Designing a minibinder against a DUF1697 protein

The target is the DUF1697 domain-containing protein from Henriciella.

Target sequence: MNQWVVFLRGVNVGGNNKLPMKPLRDAMEAAGFEDVQTYIQSGNIVFRSSHASADAVGKAVTKLIEGAFGFAPRSHVRSADQLSRAIADNPFATKAQNDPKTVHVFFLAEAPGHKADLDAIYDLRAKSERTELIDDVFYLYAPDGIGRSKLVAQIEKWIPVPMTERNLRTVLAVHAMAATEGS

Starting binder: MKDEMVDFFSNEFDLDELDSLKMLFNKDISKEEKKEIVKDLLADLKQVNSGEEYEEFKRKMDEFYKKIN

The predicted pose of the binder on its target:
């Protein structure tokens, strides 16, 4: 069985797409996912499964949620090894050593290739913002926050692939949960 | 005020949580729904912060919420 991490997009946003975490864990365990854990209400899920690929895992999780809760959120899936690599590749680790929540990690459904307009992204940055796209992960260093970032408001226009975002504090916590599965 | 609240929590939340925070300013959302949004956001803050840090975030959230309503 492999260790998987799923980041859901658009769950528990205001009054929409209500997804209570304990019923979710219970439904996933009943469906044969093992050692299901969740972190906060954003749809950060860690579990073991015999599914052979990230695509198979993502489809199974989204289908389960649709059947049990009535909506189909996109699942952004990483193996534990892929998540470890994304953390290791973070180009802003030194800058944010004492404040990891200033790094925002955008998990893309695929590497965008020529679909990404990185010149437009570069032009949208605030002076304090730094960015790097590495494969299917976009990193944003935002020491002044993302709540009014022009880059963040337009990122899906210029990197037009499905994505979901977490700050690095969340990513590190989820990675630690995946690592605590004893060997 | 919206800007001040959003700036205060700007790196504490992911984008979906920030979207939820911004919905506190939406006039079409019932007071009951707004209370549920605050409850959910505070639960996340409580899980990720120390007790002292959480109490400060809770105090600020309650202060902002009172000003909206």
């Amino acid at each position: 069985m492999n260790q998987w991490v799923v980041f859901l997009r658009g769950v528990n946003v205001g009054g929409n797409n209500k997804l209570p975490m304990k019923p979710l864990r219970d439904a996933m365990e009943a469906a044969g996912f093992e050692d299901v854990q969740t972190y906060i209400q954003s749809g950060n899920i860690v579990f073991r499964s015999s599914h052979a690929s990230a695509d198979a895992v993502g489809k199974a999780v989204t289908k389960l949620i649709e059947g049990a809760f009535g909506f189909a959120p996109r699942s952004h899936v990483r193996s534990a090894d892929q998540l470890s690599r994304a953390i290791a590749d973070n180009p802003f680790a030194t800058k944010a050593q004492n404040d990891p929540k200033t790094v925002h990690v955008f998990f893309l459904a695929e590497a965008p290739g020529h679909k990404a307009d990185l010149d437009a992204i570069y032009d949208l940055r605030a002076k304090s913002e730094r960015t790097e796209l590495i494969d299917d992960v976009f990193y944003l260093y935002a020491p002044d926050g993302i709540g009014r970032s022009k880059l963040v408001a337009q990122i899906e226009k210029w990197i037009p692939v499905p994505m979901t975002e977490r700050n690095l504090r969340t990513v590190l916590a989820v990675h630690a949960m995946a690592a605590t599965e004893g060997s | 005020m919206k800007d001040e609240m959003v700036d205060f929590f700007s790196n504490e939340f992911d984008l979906d949580e920030l979207d939820s925070l911004k919905m506190l300013f939406n006039k079409d959302i019932s007071k009951e729904e707004k209370k549920e949004i605050v409850k959910d956001l505070l639960a996340d803050l409580k899980q990720v912060n120390s007790g002292e840090e959480y109490e400060e975030f809770k105090r600020k959230m309650d202060e902002f919420y009172k000003k909206i309503n």

Every structure and binding outcome here is a computational prediction, not an assay result.

Would swapping the starting binder for a variant with aspartate 3 to serine and phenylalanine 13 to threonine improve our hit?

Prediction: No, a large setback. In the binder's first helix, Ser3 gives up a salt bridge to target Arg148. Loop residue 13 has little target contact either way, but the binder docks differently. The starting design remains the incumbent, the best so far.

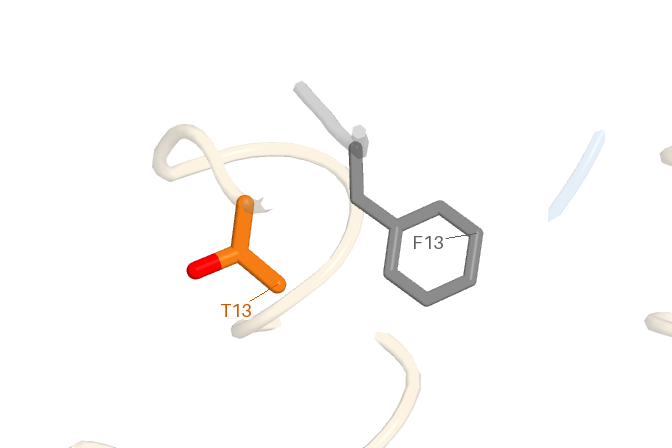
Phenylalanine 13 to threonine, with the old binder overlaid on the new pose, the old side chain gray and the new orange; target residues, blue elsewhere, are too distant to appear. These views use one predicted model apiece and draw its polar contacts as dashes; some don't hold up in repeat predictions, and the text doesn't count them.

With glutamate 12 to serine and leucine 15 to lysine, is binding stronger or weaker?

Prediction: Much weaker. Ser12, in the first helix, loses the salt bridges to target Lys101 and Arg169. Lys15, in the second, still touches target Val152 but gives up leucine's hydrophobic contact with Phe106 and Ile146.

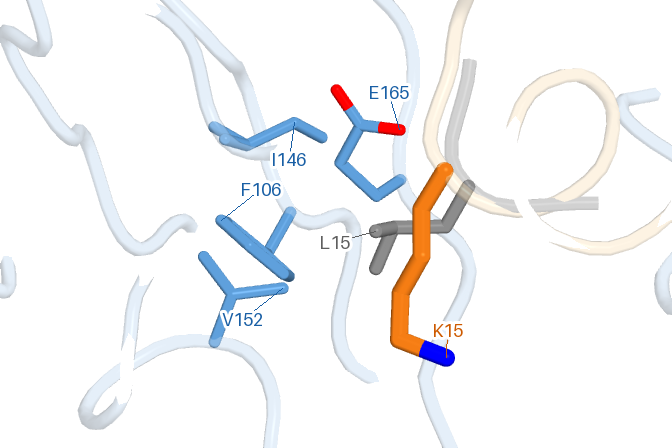
Leucine 15 to lysine, with target Phe106, Ile146, Val152 and Glu165.

What is the verdict on asparagine 11 to leucine, phenylalanine 13 to tryptophan and aspartate 16 to leucine: tighter, looser or the same?

Prediction: Far looser. No reliable binding position emerges. Leucine cannot reproduce Asn11's hydrogen bond to target His104 or Asp16's salt bridge to target Arg9, though the bulkier Trp13 could also contribute.

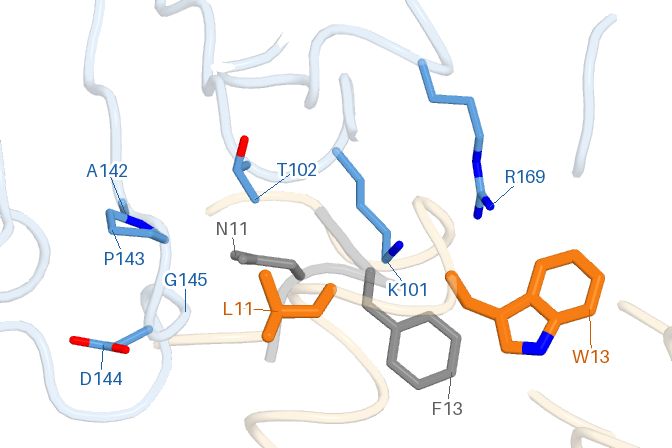
Asparagine 11 to leucine and phenylalanine 13 to tryptophan, with target Lys101, Ala142 to Gly145, and Arg169.

Do aspartate 14 to alanine, leucine 15 to arginine and valine 48 to alanine bring a gain in affinity?

Prediction: Yes, affinity improves. In the binder's loop, Ala14 sacrifices a salt bridge to target Arg166 but removes a negative charge beside Glu165. Arg15, despite lying near the target's positive Arg9, forms a salt bridge to Glu156 and a hydrogen bond to Val152's backbone. Third-helix Ala48 only grazes target Tyr39 and Arg169, where valine rested. Better charge matching may explain the gain, and all three changes enter the incumbent.

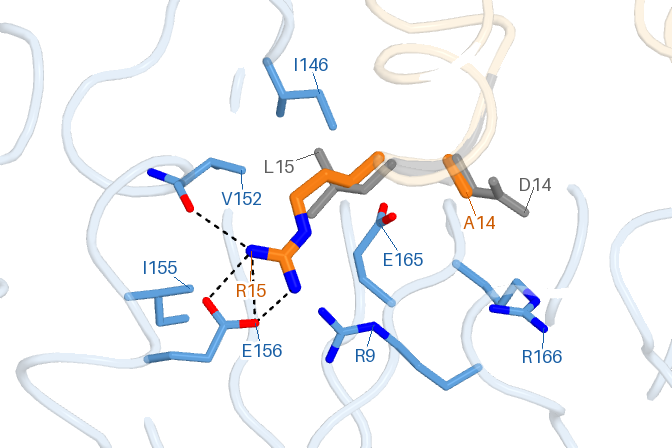
Leucine 15 to arginine and aspartate 14 to alanine, with target Arg9, Val152, Glu156, Glu165 and Arg166.

Do aspartate 7 to glutamate, isoleucine 37 to valine and alanine 48 to glutamate give better affinity than the incumbent has?

Prediction: No, poorer affinity. Glu48 gains a salt bridge to target Arg169 and hydrogen bonds to Tyr39 and Thr170, while third-helix Val37 still meets target Gly14. However, first-helix Glu7 loses the salt bridge to target Arg148, and binder Ala14 loses its contacts. These losses may outweigh the gains.

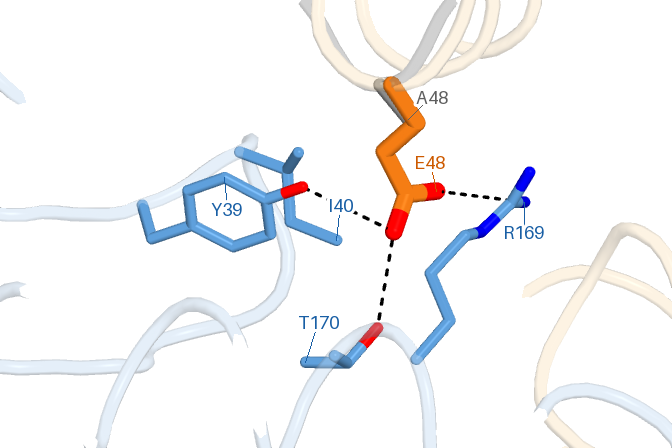
Alanine 48 to glutamate, with target Tyr39, Ile40, Arg169 and Thr170.

Would adopting alanine 14 to serine, isoleucine 37 to methionine and asparagine 49 to alanine improve our hit?

Prediction: No, a major setback. Ser14 bonds to the backbone of target Glu165, but Met37 leaves target Gly14, and loop residue 49 loses its hydrogen bond to target Arg169. The binder shifts, separating its Asp3 and Val6 from the target.

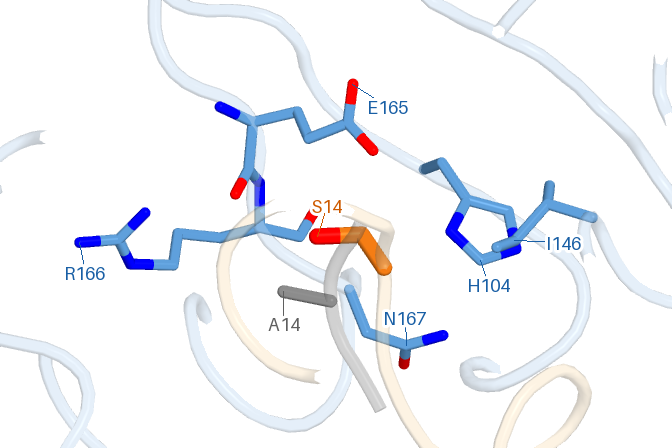
Alanine 14 to serine, with target His104, Glu165, Arg166 and Asn167.

Which word fits binding after alanine 14 to glutamate and aspartate 16 to glutamate: stronger or weaker?

Prediction: Stronger. Glu14 hydrogen-bonds to target Thr170 and the backbone of Asn167. Its extra length may carry the charge clear of target Glu165, which the original aspartate sat beside. Second-helix Glu16 preserves aspartate's contacts with target Arg9, Gly10 and Val13, and binder Ser10 gains a backbone hydrogen bond to target Ile146. Both changes join the incumbent, their separate shares unknown.

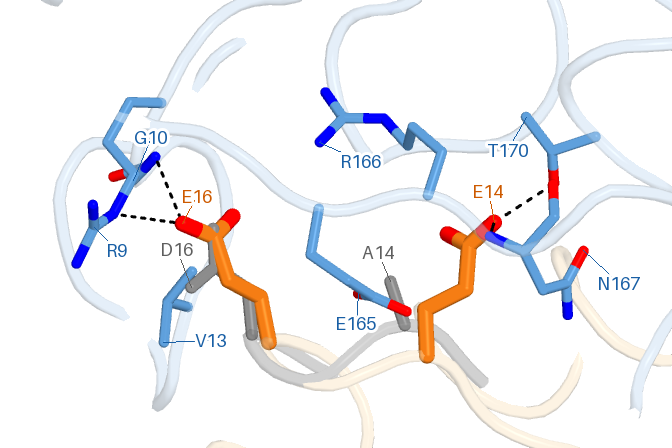
Alanine 14 to glutamate and aspartate 16 to glutamate, with target Arg9, Gly10, Val13, Asn167 and Thr170.

Is binding tighter, looser or the same with arginine 15 to tryptophan, isoleucine 37 to threonine and aspartate 44 to isoleucine?

Prediction: Much looser. Trp15 lies against a broad target patch including Phe106, Val152 and Ile155, but cannot form the salt bridge to Glu156. In the third helix, Thr37 scarcely reaches target Gly14, and Ile44 loses the hydrogen bond to target Gln41's backbone. The added packing apparently fails to compensate.

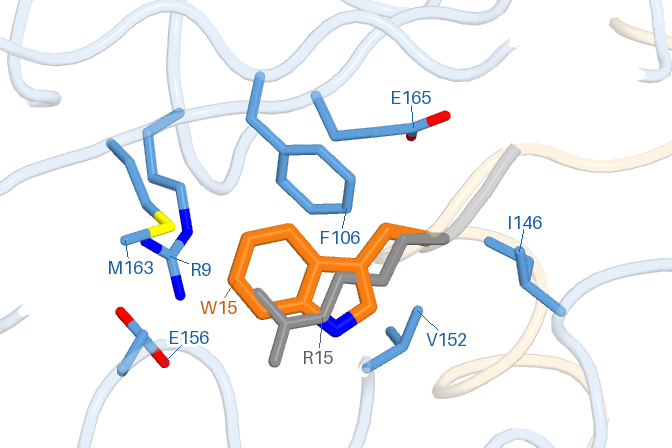
Arginine 15 to tryptophan, with target Arg9, Phe106, Val152, Glu156 and Met163.

Are phenylalanine 13 to leucine, glutamate 16 to aspartate and aspartate 44 to glutamate a gain-of-affinity combination?

Prediction: No, affinity is essentially unchanged. Leu13 has little target contact to lose, Asp16 retains the salt bridge to target Arg9, and Glu44 hydrogen-bonds to target Ser42 instead of Gln41. Conserving each side chain's character may explain the tie, and the incumbent stays.

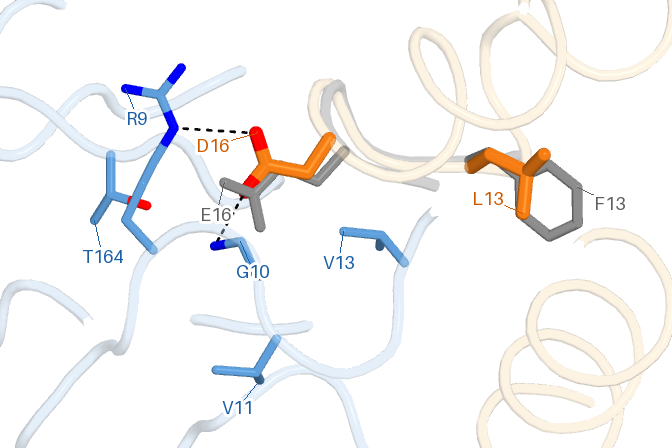
Glutamate 16 to aspartate and phenylalanine 13 to leucine, with target Arg9, Gly10 and Val13.

Do valine 6 to isoleucine and serine 10 to asparagine give better affinity than the incumbent's?

Prediction: No, far poorer affinity. Both sit in the first helix, where Ile6 still rests on target Gly147. Asn10 keeps hydrogen bonds to the same target loop and adds one to Asp144, but loses the backbone-to-backbone bond with Ile146. The contacts do not fully explain so large a drop.

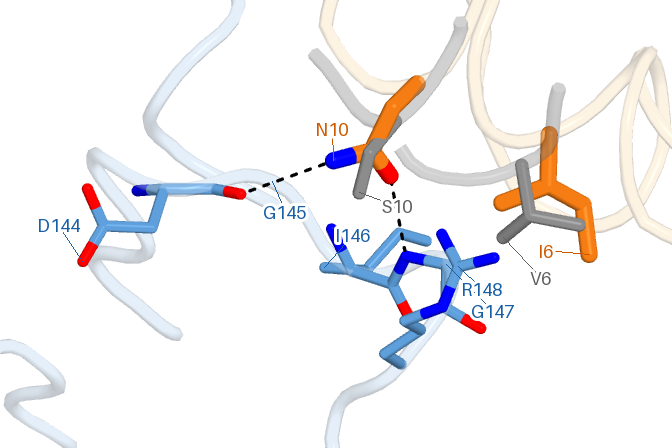
Serine 10 to asparagine and valine 6 to isoleucine, with target Asp144 to Arg148.

Would replacing the incumbent with the serine 10 to tryptophan and alanine 48 to aspartate variant improve our hit?

Prediction: No, a severe setback. The complex has no dependable modelled arrangement. Tryptophan may be too large where serine nestles against target Gly145 to Gly147, although the new charge at binder position 48 cannot be ruled out.

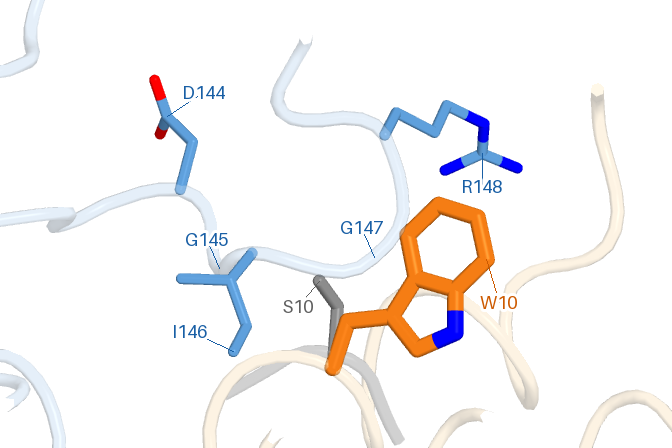
Serine 10 to tryptophan, with target Asp144 to Arg148.

Stronger or weaker: how does binding fare with glutamate 12 to glutamine, glutamate 14 to aspartate and glutamate 17 to aspartate?

Prediction: Much weaker. Neutral Gln12 hydrogen-bonds to target Arg169 but loses the salt bridge. Asp14 pairs with target Arg166, yet gives up Asn167 and Thr170 and sits beside the like-charged Glu165. Second-helix Asp17 gains a hydrogen bond to target Ser42, apparently too little to compensate.

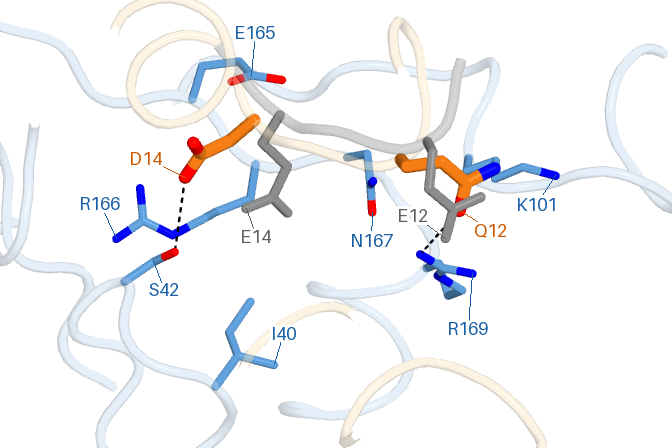
Glutamate 14 to aspartate and glutamate 12 to glutamine, with target Lys101, Glu165, Arg166, Asn167 and Arg169.

What is the verdict on serine 10 to glutamate, glutamate 14 to phenylalanine and alanine 48 to leucine: tighter, looser or the same?

Prediction: Far looser. Leu48 settles against target Tyr39 and Ala173, but neither Glu10 nor Phe14 holds a lasting contact. Losing the hydrogen bonds at both positions is the likely cost.

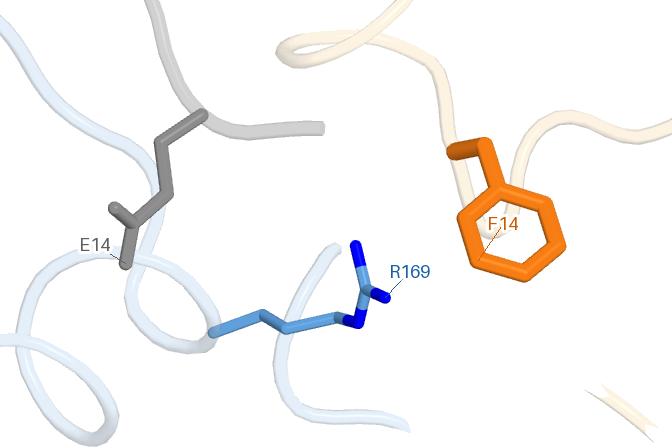
Glutamate 14 to phenylalanine, with the old binder overlaid on the new pose, and target Arg169.

Do glutamate 12 to aspartate, glutamate 16 to aspartate and isoleucine 37 to alanine raise affinity?

Prediction: No, they reduce affinity. Asp12 pairs with target Lys101 instead of Arg169, Asp16 loses the salt bridge to target Arg9, and Ala37 still touches target Gly14. Asp16 kept that bridge in an earlier trial, so its shorter reach alone does not explain the result.

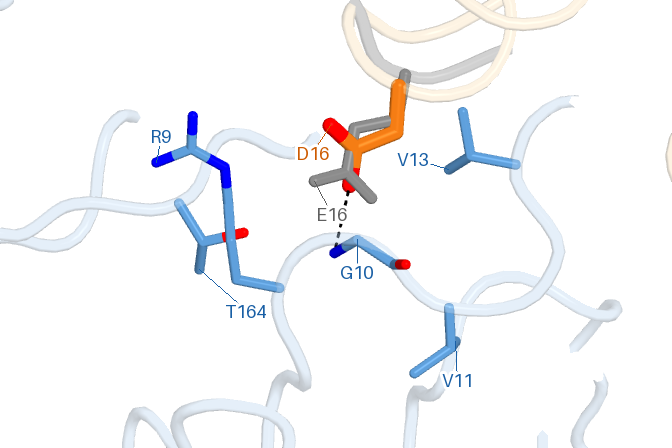
Glutamate 16 to aspartate, with target Arg9, Gly10 and Val13.

Does the binder beat the incumbent's affinity with arginine 15 to tyrosine, glutamate 16 to arginine and glutamine 47 to methionine?

Prediction: No, poorer affinity. Tyr15 lies against target Ile146 and Val152 without the Glu156 salt bridge. Arg16, now sharing target Arg9's charge, bonds to Asn12 and Ser42 instead. Third-helix Met47 keeps glutamine's packing but loses its hydrogen bond to target Ile40's backbone.

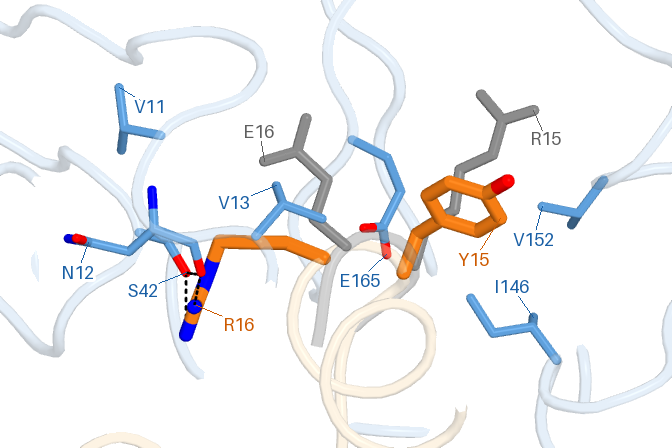
Arginine 15 to tyrosine and glutamate 16 to arginine, with target Asn12, Ser42, Ile146 and Val152.

Would taking asparagine 11 to lysine and glutamate 12 to aspartate improve our hit?

Prediction: No, it is a lateral move. Lys11 trades hydrogen bonds to the backbone of target Pro143 and Gly145 for contact with Asp144. Asp12 moves its salt bridge from target Arg169 to Lys101 while keeping a backbone bond to Arg169. These exchanges may roughly cancel, and the incumbent stays.

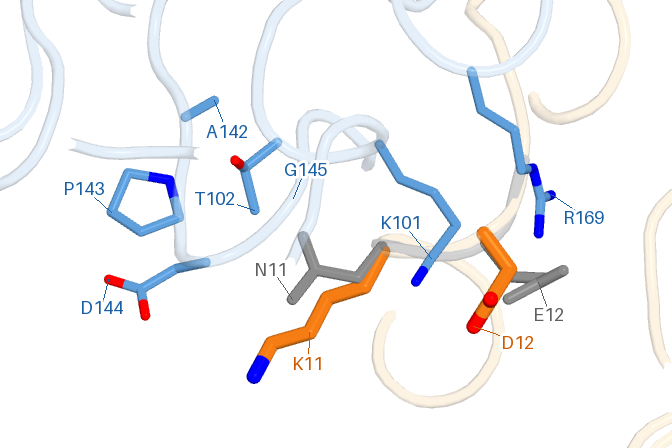
Asparagine 11 to lysine and glutamate 12 to aspartate, with target Lys101, Pro143, Asp144, Gly145 and Arg169.

The best design overall carries aspartate 14 to glutamate, leucine 15 to arginine, aspartate 16 to glutamate and valine 48 to alanine. Its interface is confidently modelled, and it is predicted to bind far better than the start.

Final binder: MKDEMVDFFSNEFEREELDSLKMLFNKDISKEEKKEIVKDLLADLKQANSGEEYEEFKRKMDEFYKKIN

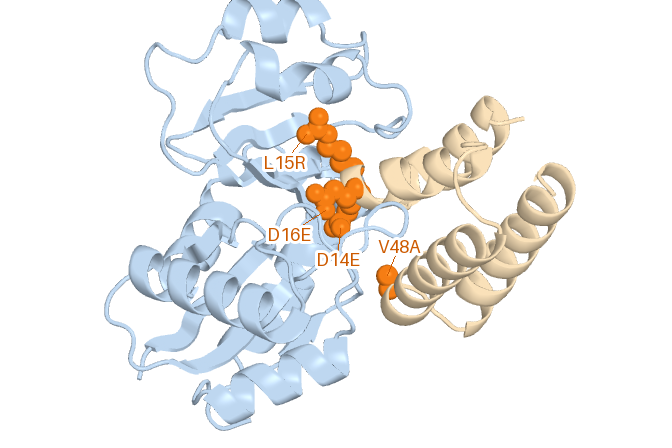
The final complex, target pale blue and binder pale orange, with side chains that differ from the start as orange spheres.

What does this target want from a binder?

The predictions favor a charged core at binder positions 14 to 16: glutamate reaching target Asn167 and Thr170, arginine pairing with Glu156, and an acid facing Arg9. They also favor aspartates at binder positions 3 and 7 for target Arg148, an acid at 12 for target Lys101 or Arg169, and a small serine at 10 against the target's Gly145 to Gly147 backbone. In the binder's third helix, Ile37 covers target Gly14, while an acid at 44 and Gln47 supply hydrogen bonds around target Ile40 to Ser42.

The predictions disfavor larger residues at binder position 10, neutral ones at 12, aromatics at 14 or 15, and loss of the negative charge at 16, even when new contacts appear. Because every trial combines changes, these preferences are inferences rather than isolated effects.